Mutations in a minibinder against the probable Fe(2+)-trafficking protein of Buchnera aphidicola

The binder covered a surface of the probable Fe(2+)-trafficking protein from Buchnera aphidicola subsp. Baizongia pistaciae formed by a loop rich in tyrosine and proline, one face of a helix, and a second loop bearing methionine and leucine. All structures and binding changes described here were predicted by a computational model, not observed in experiments.

Target sequence: MNKKNDINRKIFCNFFKKYEEGLTYIPYPGLLGHKIYNEISKLAWNKWILQQTIIINEKKMNMLNKNDQKKIENYMIKFLFKNKQQL

Starting binder, 90 residues: NEEEEKEEREIEAIYLLELILINPVGLFKRFLKGEGKKEILKQHEKYLKVVKKLYKKFKNSKNKRLRRMLKMLIKMLKAMIKYMKKKIGQ

In silico complex, binder last:
């Protein structure tokens, strides 16, 4: 298990398919959050945050609504891990 | 264990706050364009209520990132609400 507070950690990023700087914190709860921490670089996570913002605003999602939270989670998984068409 | 459970609750709170941050900003931009002014104000008041409850729960948390986010969101929401009330009252 990687340390969640390792400021200078390098991880093999599943999004970019190369070693990149990892996050210094676990960005999401549960097992998925640990998977992101271990397998998704800081740069890839920041790209998702930009895409998340676009999705939420374009689809006028309400982040107090649990169904909308679930939809965002599904978009996140597809963007970060199921990236056949990623940029 | 109990420490790991506290950490998970803090991670959940931070994630929720990050999601909540997106909505008030997008809604505020719509307010400036003249869309649904009273409804947008009402939604900002709902977000402020939620963030204040989280602040009460976590204000003494050892997680500095969580404390900073709570303070920032409360300050931002209060400023937006004050501005919107002034504009609607005109």
């Amino acid at each position: 298990m990687n340390k969640k507070n390792d400021i200078n950690r390098k991880i093999f990023c599943n999004f970019f398919k190369k070693y990149e700087e990892g996050l210094t914190y676990i960005p999401y709860p549960g097992l998925l959050g640990h998977k992101i921490y271990n397998e998704i670089s800081k740069l890839a996570w920041n790209k998702w945050i930009l895409q998340q913002t676009i999705i939420i605003n374009e689809k006028k999602m309400n982040m107090l609504n649990k169904n909308d939270q679930k939809k965002i989670e599904n978009y996140m998984i597809k963007f970060l891990f199921k990236n056949k068409q990623q940029l | 264990n109990e420490e790991e459970e506290k950490e998970e609750r803090e991670i959940e709170a931070i994630y929720l706050l990050e999601l909540i941050l997106i909505n008030p900003v997008g809604l505020f931009k719509r307010f400036l364009k003249g869309e649904g002014k009273k409804e947008i104000l009402k939604q900002h008041e709902k977000y402020l209520k939620v963030v204040k409850k989280l602040y009460k729960k976590f204000k003494n948390s050892k997680n500095k990132r969580l404390r900073r986010m709570l303070k920032m969101l409360i300050k931002m929401l209060k400023a937006m609400i004050k501005y919107m009330k002034k504009k609607i009252g005109q």

The binder's first helix ran from the target loop around Pro29, across target Thr53 and Ile56, to the loop around Met63, which the binder's second helix also reached. A script chose the mutations, and each candidate was made from and compared with the parent, the best design up to that point.

(1) The first candidate carried p.Glu8Gln/p.Glu12Gly/p.Lys87Arg. Binder Glu8 had hydrogen-bonded to the backbone of target Gly30, Glu12 had rested on target Pro29, and Lys87, in the third helix, had made no lasting contact. The set was predicted to be tolerated, and the parent was kept. Gln8 preserved the hydrogen bond, whereas Gly12 hardly reached Pro29, suggesting that neither position needed a negative charge.

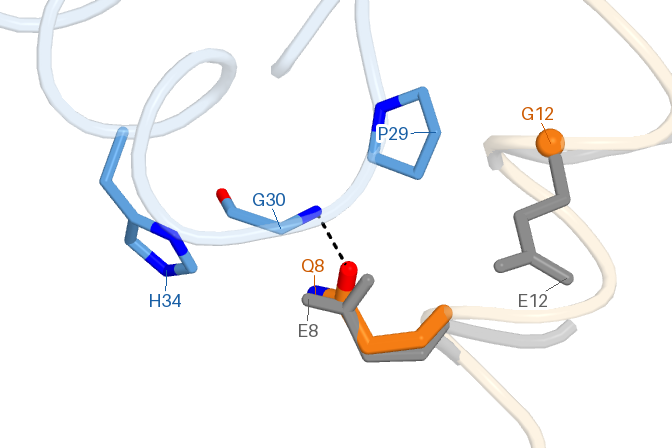
Close-up of p.Glu8Gln/p.Glu12Gly, with old side chains in gray, new ones in orange, and target Pro29, Gly30 and His34 in blue. Here and below, any dashes link polar atoms that lie close in one sampled model; the text counts only contacts that most of the models share.

(2) In p.Leu19Gly/p.Ile22His, both mutations lay in the first helix, where Leu19 had contacted target Met63 and Ile22 had lain against target Gln52, Thr53 and Ile56. This candidate was predicted to bind worse and was discarded. Gly19 only grazed the target, His22 met target Ile49 and Thr53, and binder Asn23 lost its hydrogen bonds to the target backbone. Glycine may have removed useful nonpolar surface and loosened the helix, although its effect was not isolated.

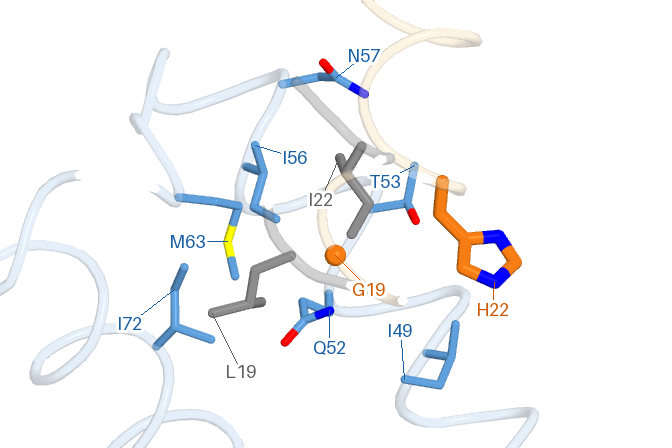
The mutations p.Leu19Gly/p.Ile22His beside target Ile49, Gln52, Thr53, Ile56 and Met63.

(3) The pair p.Glu8Gln/p.Glu12Gly again replaced the glutamates facing target Gly30 and Pro29, this time leaving binder Lys87 alone. Predicted affinity was essentially unchanged, and the parent stood. Gln8 again bonded to Gly30 while Gly12 gave up most of the Pro29 contact, so the distant arginine had apparently not been masking a cost.

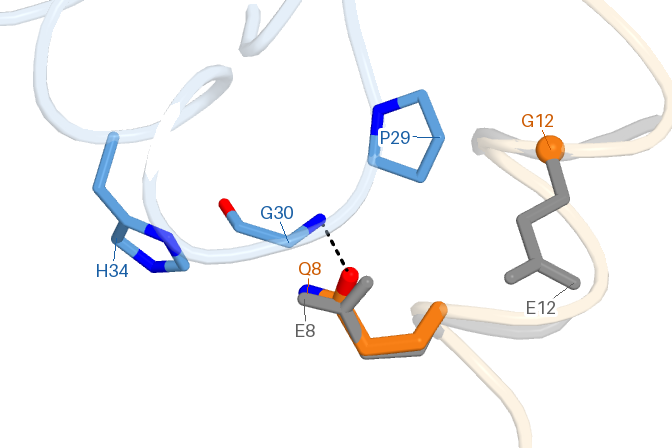
The pair p.Glu8Gln/p.Glu12Gly near target Pro29, Gly30 and His34.

(4) The single mutation p.Ile22Leu reshaped the side chain lying against target Gln52, Thr53 and Ile56. By the model, the candidate was about as likely to bind as the parent, which was retained. Leu22 shifted to target Ile49, and binder Glu8 and Tyr15 gained hydrogen bonds to target His34 and Gln52, respectively. Binder Asn23 again lost its bonds to the target backbone, which suggested that they were dispensable or readily offset.

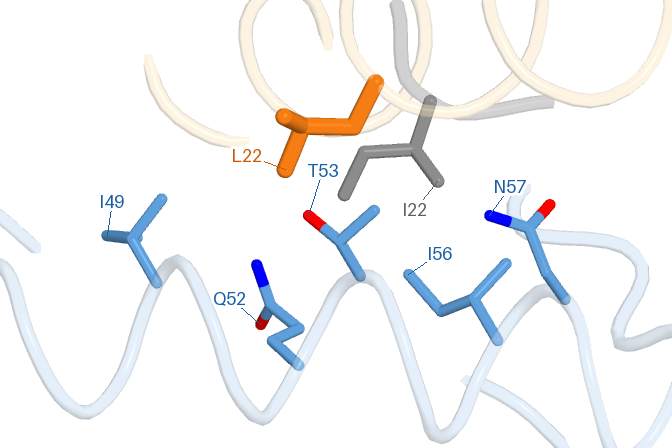
The site of p.Ile22Leu, with target Ile49, Gln52, Thr53 and Ile56.

(5) The mutations p.Tyr15Trp/p.Ile22Tyr/p.Tyr47Phe spanned two helices. Binder Tyr15 had touched target Tyr28 and Pro29, Ile22 had sat on the target helix, and Tyr47 had hydrogen-bonded to target Asn62 while leaning on Leu64. Predicted affinity fell, and the set was dropped. Trp15 kept the old contacts and reached target Gln69, Tyr22 moved to target Ile49, and Phe47 retained only Leu64. Added bulk or the missing hydroxyl at position 47 could have been responsible.

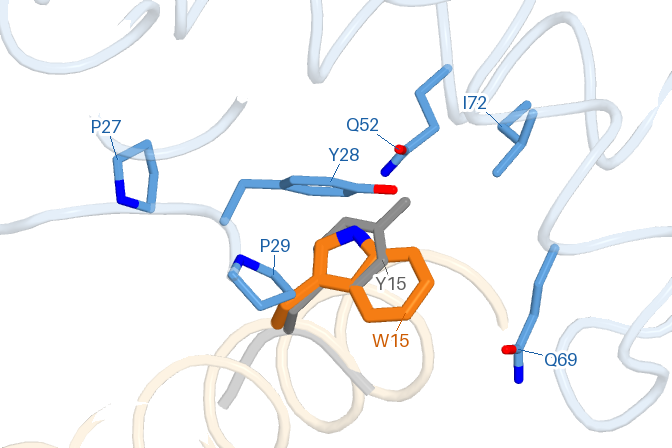
The mutation p.Tyr15Trp among target Tyr28, Pro29, Gln52 and Gln69.

(6) With p.Asn23Ala, the first helix lost an amide that had touched target Met63 and hydrogen-bonded to the backbone of Met61 and Met63. The candidate was predicted to bind better and became the parent. Ala23 made only glancing contacts, but binder Tyr47 left target Asn62 to lie against Met63 and bond to its backbone, while binder Gln43 bonded to Asn62. The smaller, helix-favoring residue probably let the second helix settle against this loop.

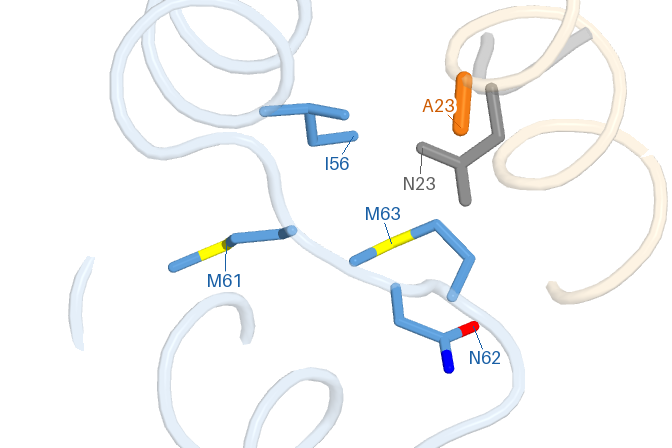
The site of p.Asn23Ala, with target Ile56, Met61, Asn62 and Met63.

(7) Next came p.Tyr15His/p.Leu16Gln/p.Val50Ala. In the parent, Tyr15 had contacted target Tyr28 and bonded to Gln52, Leu16 had skimmed target Met63 and Gln69, and Val50 had rested on target Leu64. The combination was predicted to be tolerated but was not carried forward. His15 lay against target Tyr28 and Pro29, Gln16 hydrogen-bonded to Gln69, and Ala50 scarcely reached Leu64. Gains and losses may have cancelled.

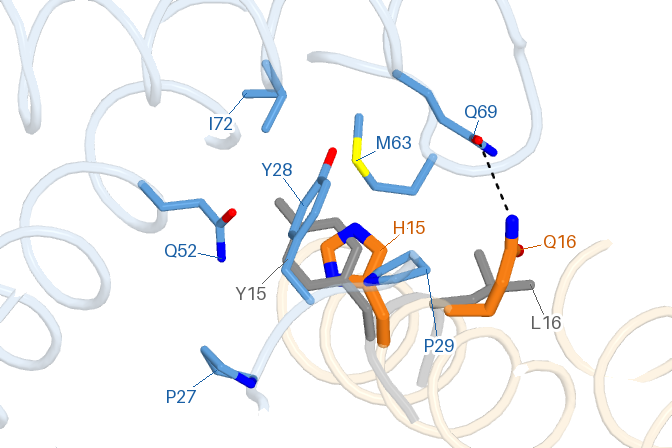
The mutations p.Tyr15His/p.Leu16Gln near target Tyr28, Pro29, Met63 and Gln69.

(8) The pair p.Tyr15His/p.Pro24Ala replaced the tyrosine engaging target Tyr28 and Gln52, together with a first-helix proline that had no stable target contact. Predicted affinity rose sharply, and both mutations passed into the parent. His15 contacted target Tyr28 and Pro29, and Ala24 stayed off the interface, so contacts alone did not explain the gain. Proline lacks the backbone hydrogen that helices rely on, and its removal may have steadied the main binding helix, but neither mutation was tested alone.

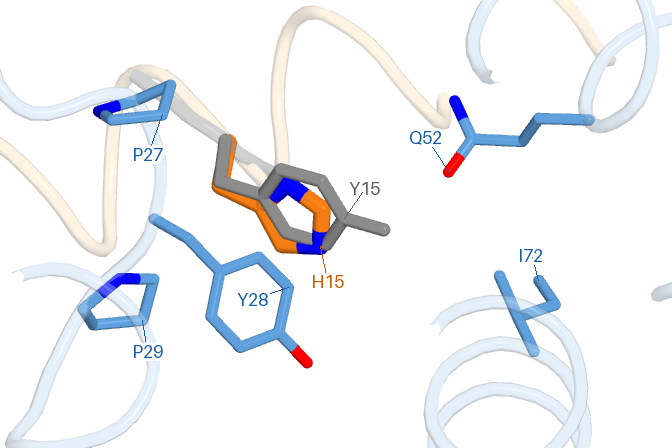
The mutation p.Tyr15His beside target Tyr28, Pro29 and Gln52.

(9) The mutations p.Glu8Leu/p.Gln43Asp lay at opposite ends of the interface. Binder Glu8 had touched target Pro29 and bonded to the Gly30 backbone, and binder Gln43 had bonded to target Asn62. The pair was predicted to be severely damaging and was rejected. Leu8 kept only the Pro29 contact, and the shorter, charged Asp43 no longer engaged the target. The loss of polar anchoring was the likely cause, although each site's share remained unknown.

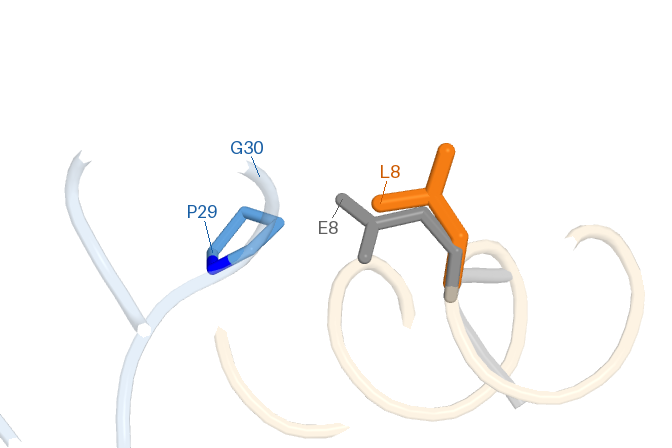
The site of p.Glu8Leu, with target Pro29 and Gly30.

(10) In p.Glu8Gln/p.Ile40Pro/p.Val50Ala, the replaced residues were the glutamate at target Pro29 and Gly30, a second-helix isoleucine without steady contact, and the valine on target Leu64. By the model, this candidate was slightly more likely to bind, and it became the parent. Gln8 held the Gly30 bond, Pro40 remained uninvolved, and Ala50 still met Leu64. A salt bridge appeared between binder Glu35 and target Lys60, perhaps through a shift in the binder loop, but no single mutation could be credited.

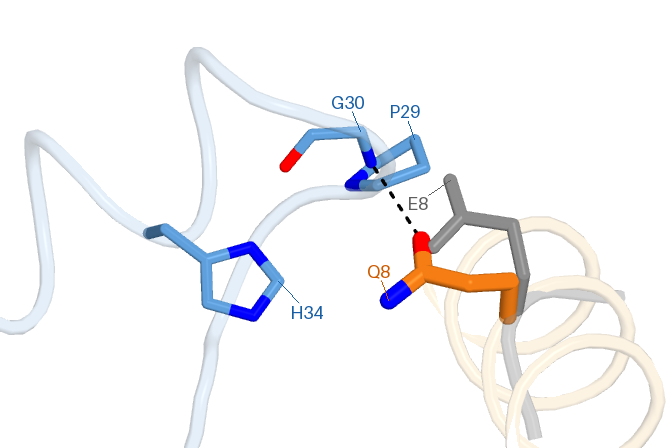
The mutation p.Glu8Gln near target Pro29, Gly30 and His34.

(11) The set p.Gln8Glu/p.His15Tyr/p.Arg30Lys combined two reversions with an exchange of basic residues. Binder Gln8 had bonded to target Gly30, His15 had touched target Tyr28, and Arg30 had lain along target Lys60 while bonding to the Asn57 backbone. The candidate was predicted to bind worse and was set aside. Glu8 and Lys30 kept the backbone bonds, and Tyr15 added target Gln52 and Met76, but the packing and salt bridge at Lys60 disappeared. A preference for histidine at 15 or arginine at 30 was plausible.

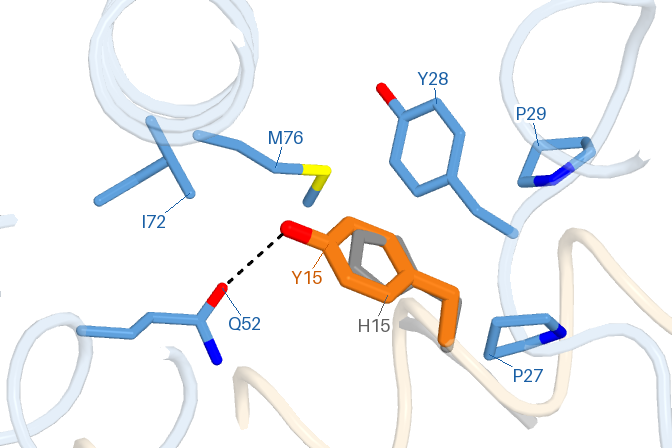
The mutation p.His15Tyr among target Tyr28, Pro29, Gln52 and Met76.

(12) With p.His15Met/p.Ile22Ser, the binder exchanged the ring on target Tyr28 and the branched side chain on target Thr53 and Ile56. Predicted affinity fell, leaving the parent in place. Met15 touched target Tyr28 and Pro29, and Ser22 hydrogen-bonded to target Gln52 and Thr53 but lost Ile56. Binder Arg30 and Glu35 also released target Lys60. The new polar bonds may not have repaid the lost nonpolar packing, though methionine could also have contributed.

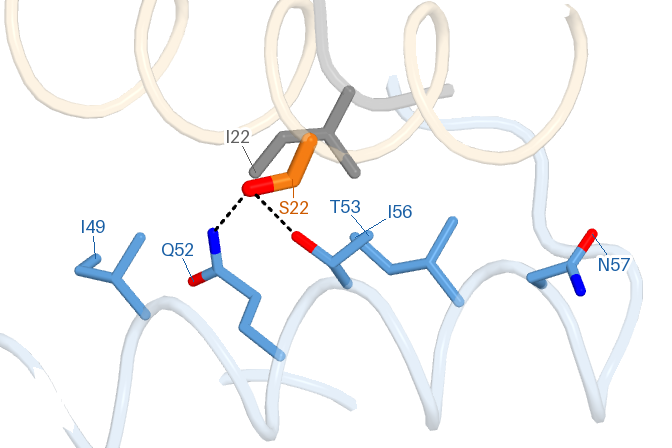
The site of p.Ile22Ser, with target Gln52, Thr53 and Ile56.

(13) The mutations p.Gln8Glu/p.Glu12Ala/p.Pro40Ile altered the partners of target Gly30 and Pro29, along with a proline outside the interface. They were predicted to be tolerated, and the parent was retained. Glu8 and Ala12 preserved those contacts, and Ile40 made none. The salt bridge to target Lys60 and the bond from binder Arg30 to target Asn57 were lost, suggesting that neither was essential.

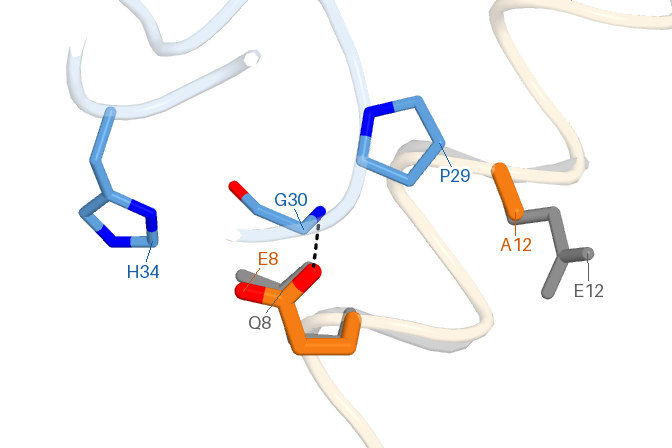
The mutations p.Gln8Glu/p.Glu12Ala beside target Pro29, Gly30 and His34.

(14) The mutation p.Asn63Ile changed a binder loop residue with no persistent target contact. Predicted affinity stayed level, and the mutation was not adopted. Ile63 likewise found no partner, which probably explained the indifference, although binder Ile11 lost its contact with target Ile26.

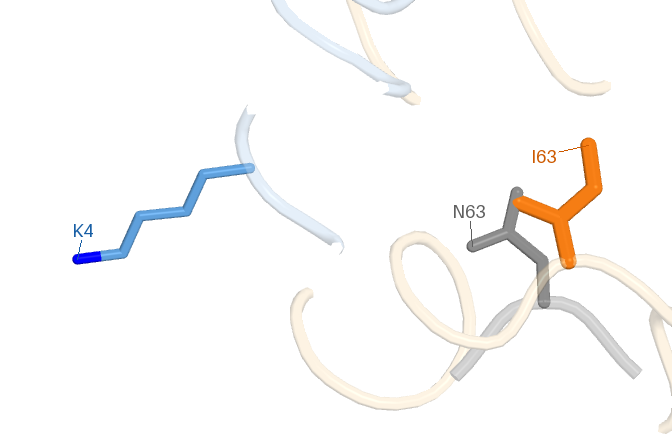
The binder mutation p.Asn63Ile, with target Lys4.

Candidate 10 was the best design overall and was predicted to bind far better than the starting binder. It carried p.Glu8Gln/p.Tyr15His/p.Asn23Ala/p.Pro24Ala/p.Ile40Pro/p.Val50Ala.

Final sequence: NEEEEKEQREIEAIHLLELILIAAVGLFKRFLKGEGKKEPLKQHEKYLKAVKKLYKKFKNSKNKRLRRMLKMLIKMLKAMIKYMKKKIGQ

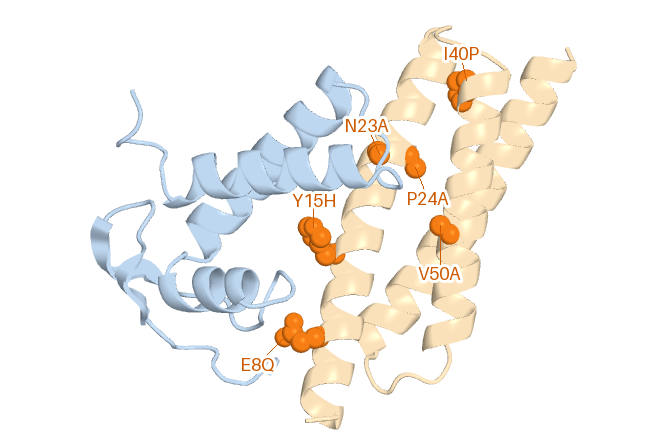
The whole final complex, with the target in pale blue, the binder in pale orange, and side chains that differ from the start as orange spheres.

At the target's proline-rich loop, the predictions favored glutamine or glutamate at binder position 8, bonded to the Gly30 backbone, and histidine at 15 against target Tyr28, although histidine was never tested alone. Binder Ile11, never varied, covered target Ile26, Tyr28 and Pro29, while position 12 accepted small residues. Further along, the favored designs kept aliphatic side chains: leucine at 19 on target Met63, and isoleucine at 22 on the target helix, where leucine served about equally well.

At the target's second loop, the predictions favored a small residue at binder position 23, with Gln43 bonding to target Asn62 and Tyr47 engaging target Met63 and Leu64. Valine or alanine sufficed at 50, and binder Arg30 and Glu35 added peripheral contacts with target Lys60. The largest predicted gain came when His15 was combined with removal of the first-helix proline. The changes to avoid, each seen only in combinations predicted to bind worse, were glycine at 19, polar or aromatic residues at 22, tryptophan or methionine at 15, and side chains that gave up the hydrogen bonds at 8, 43 or 47.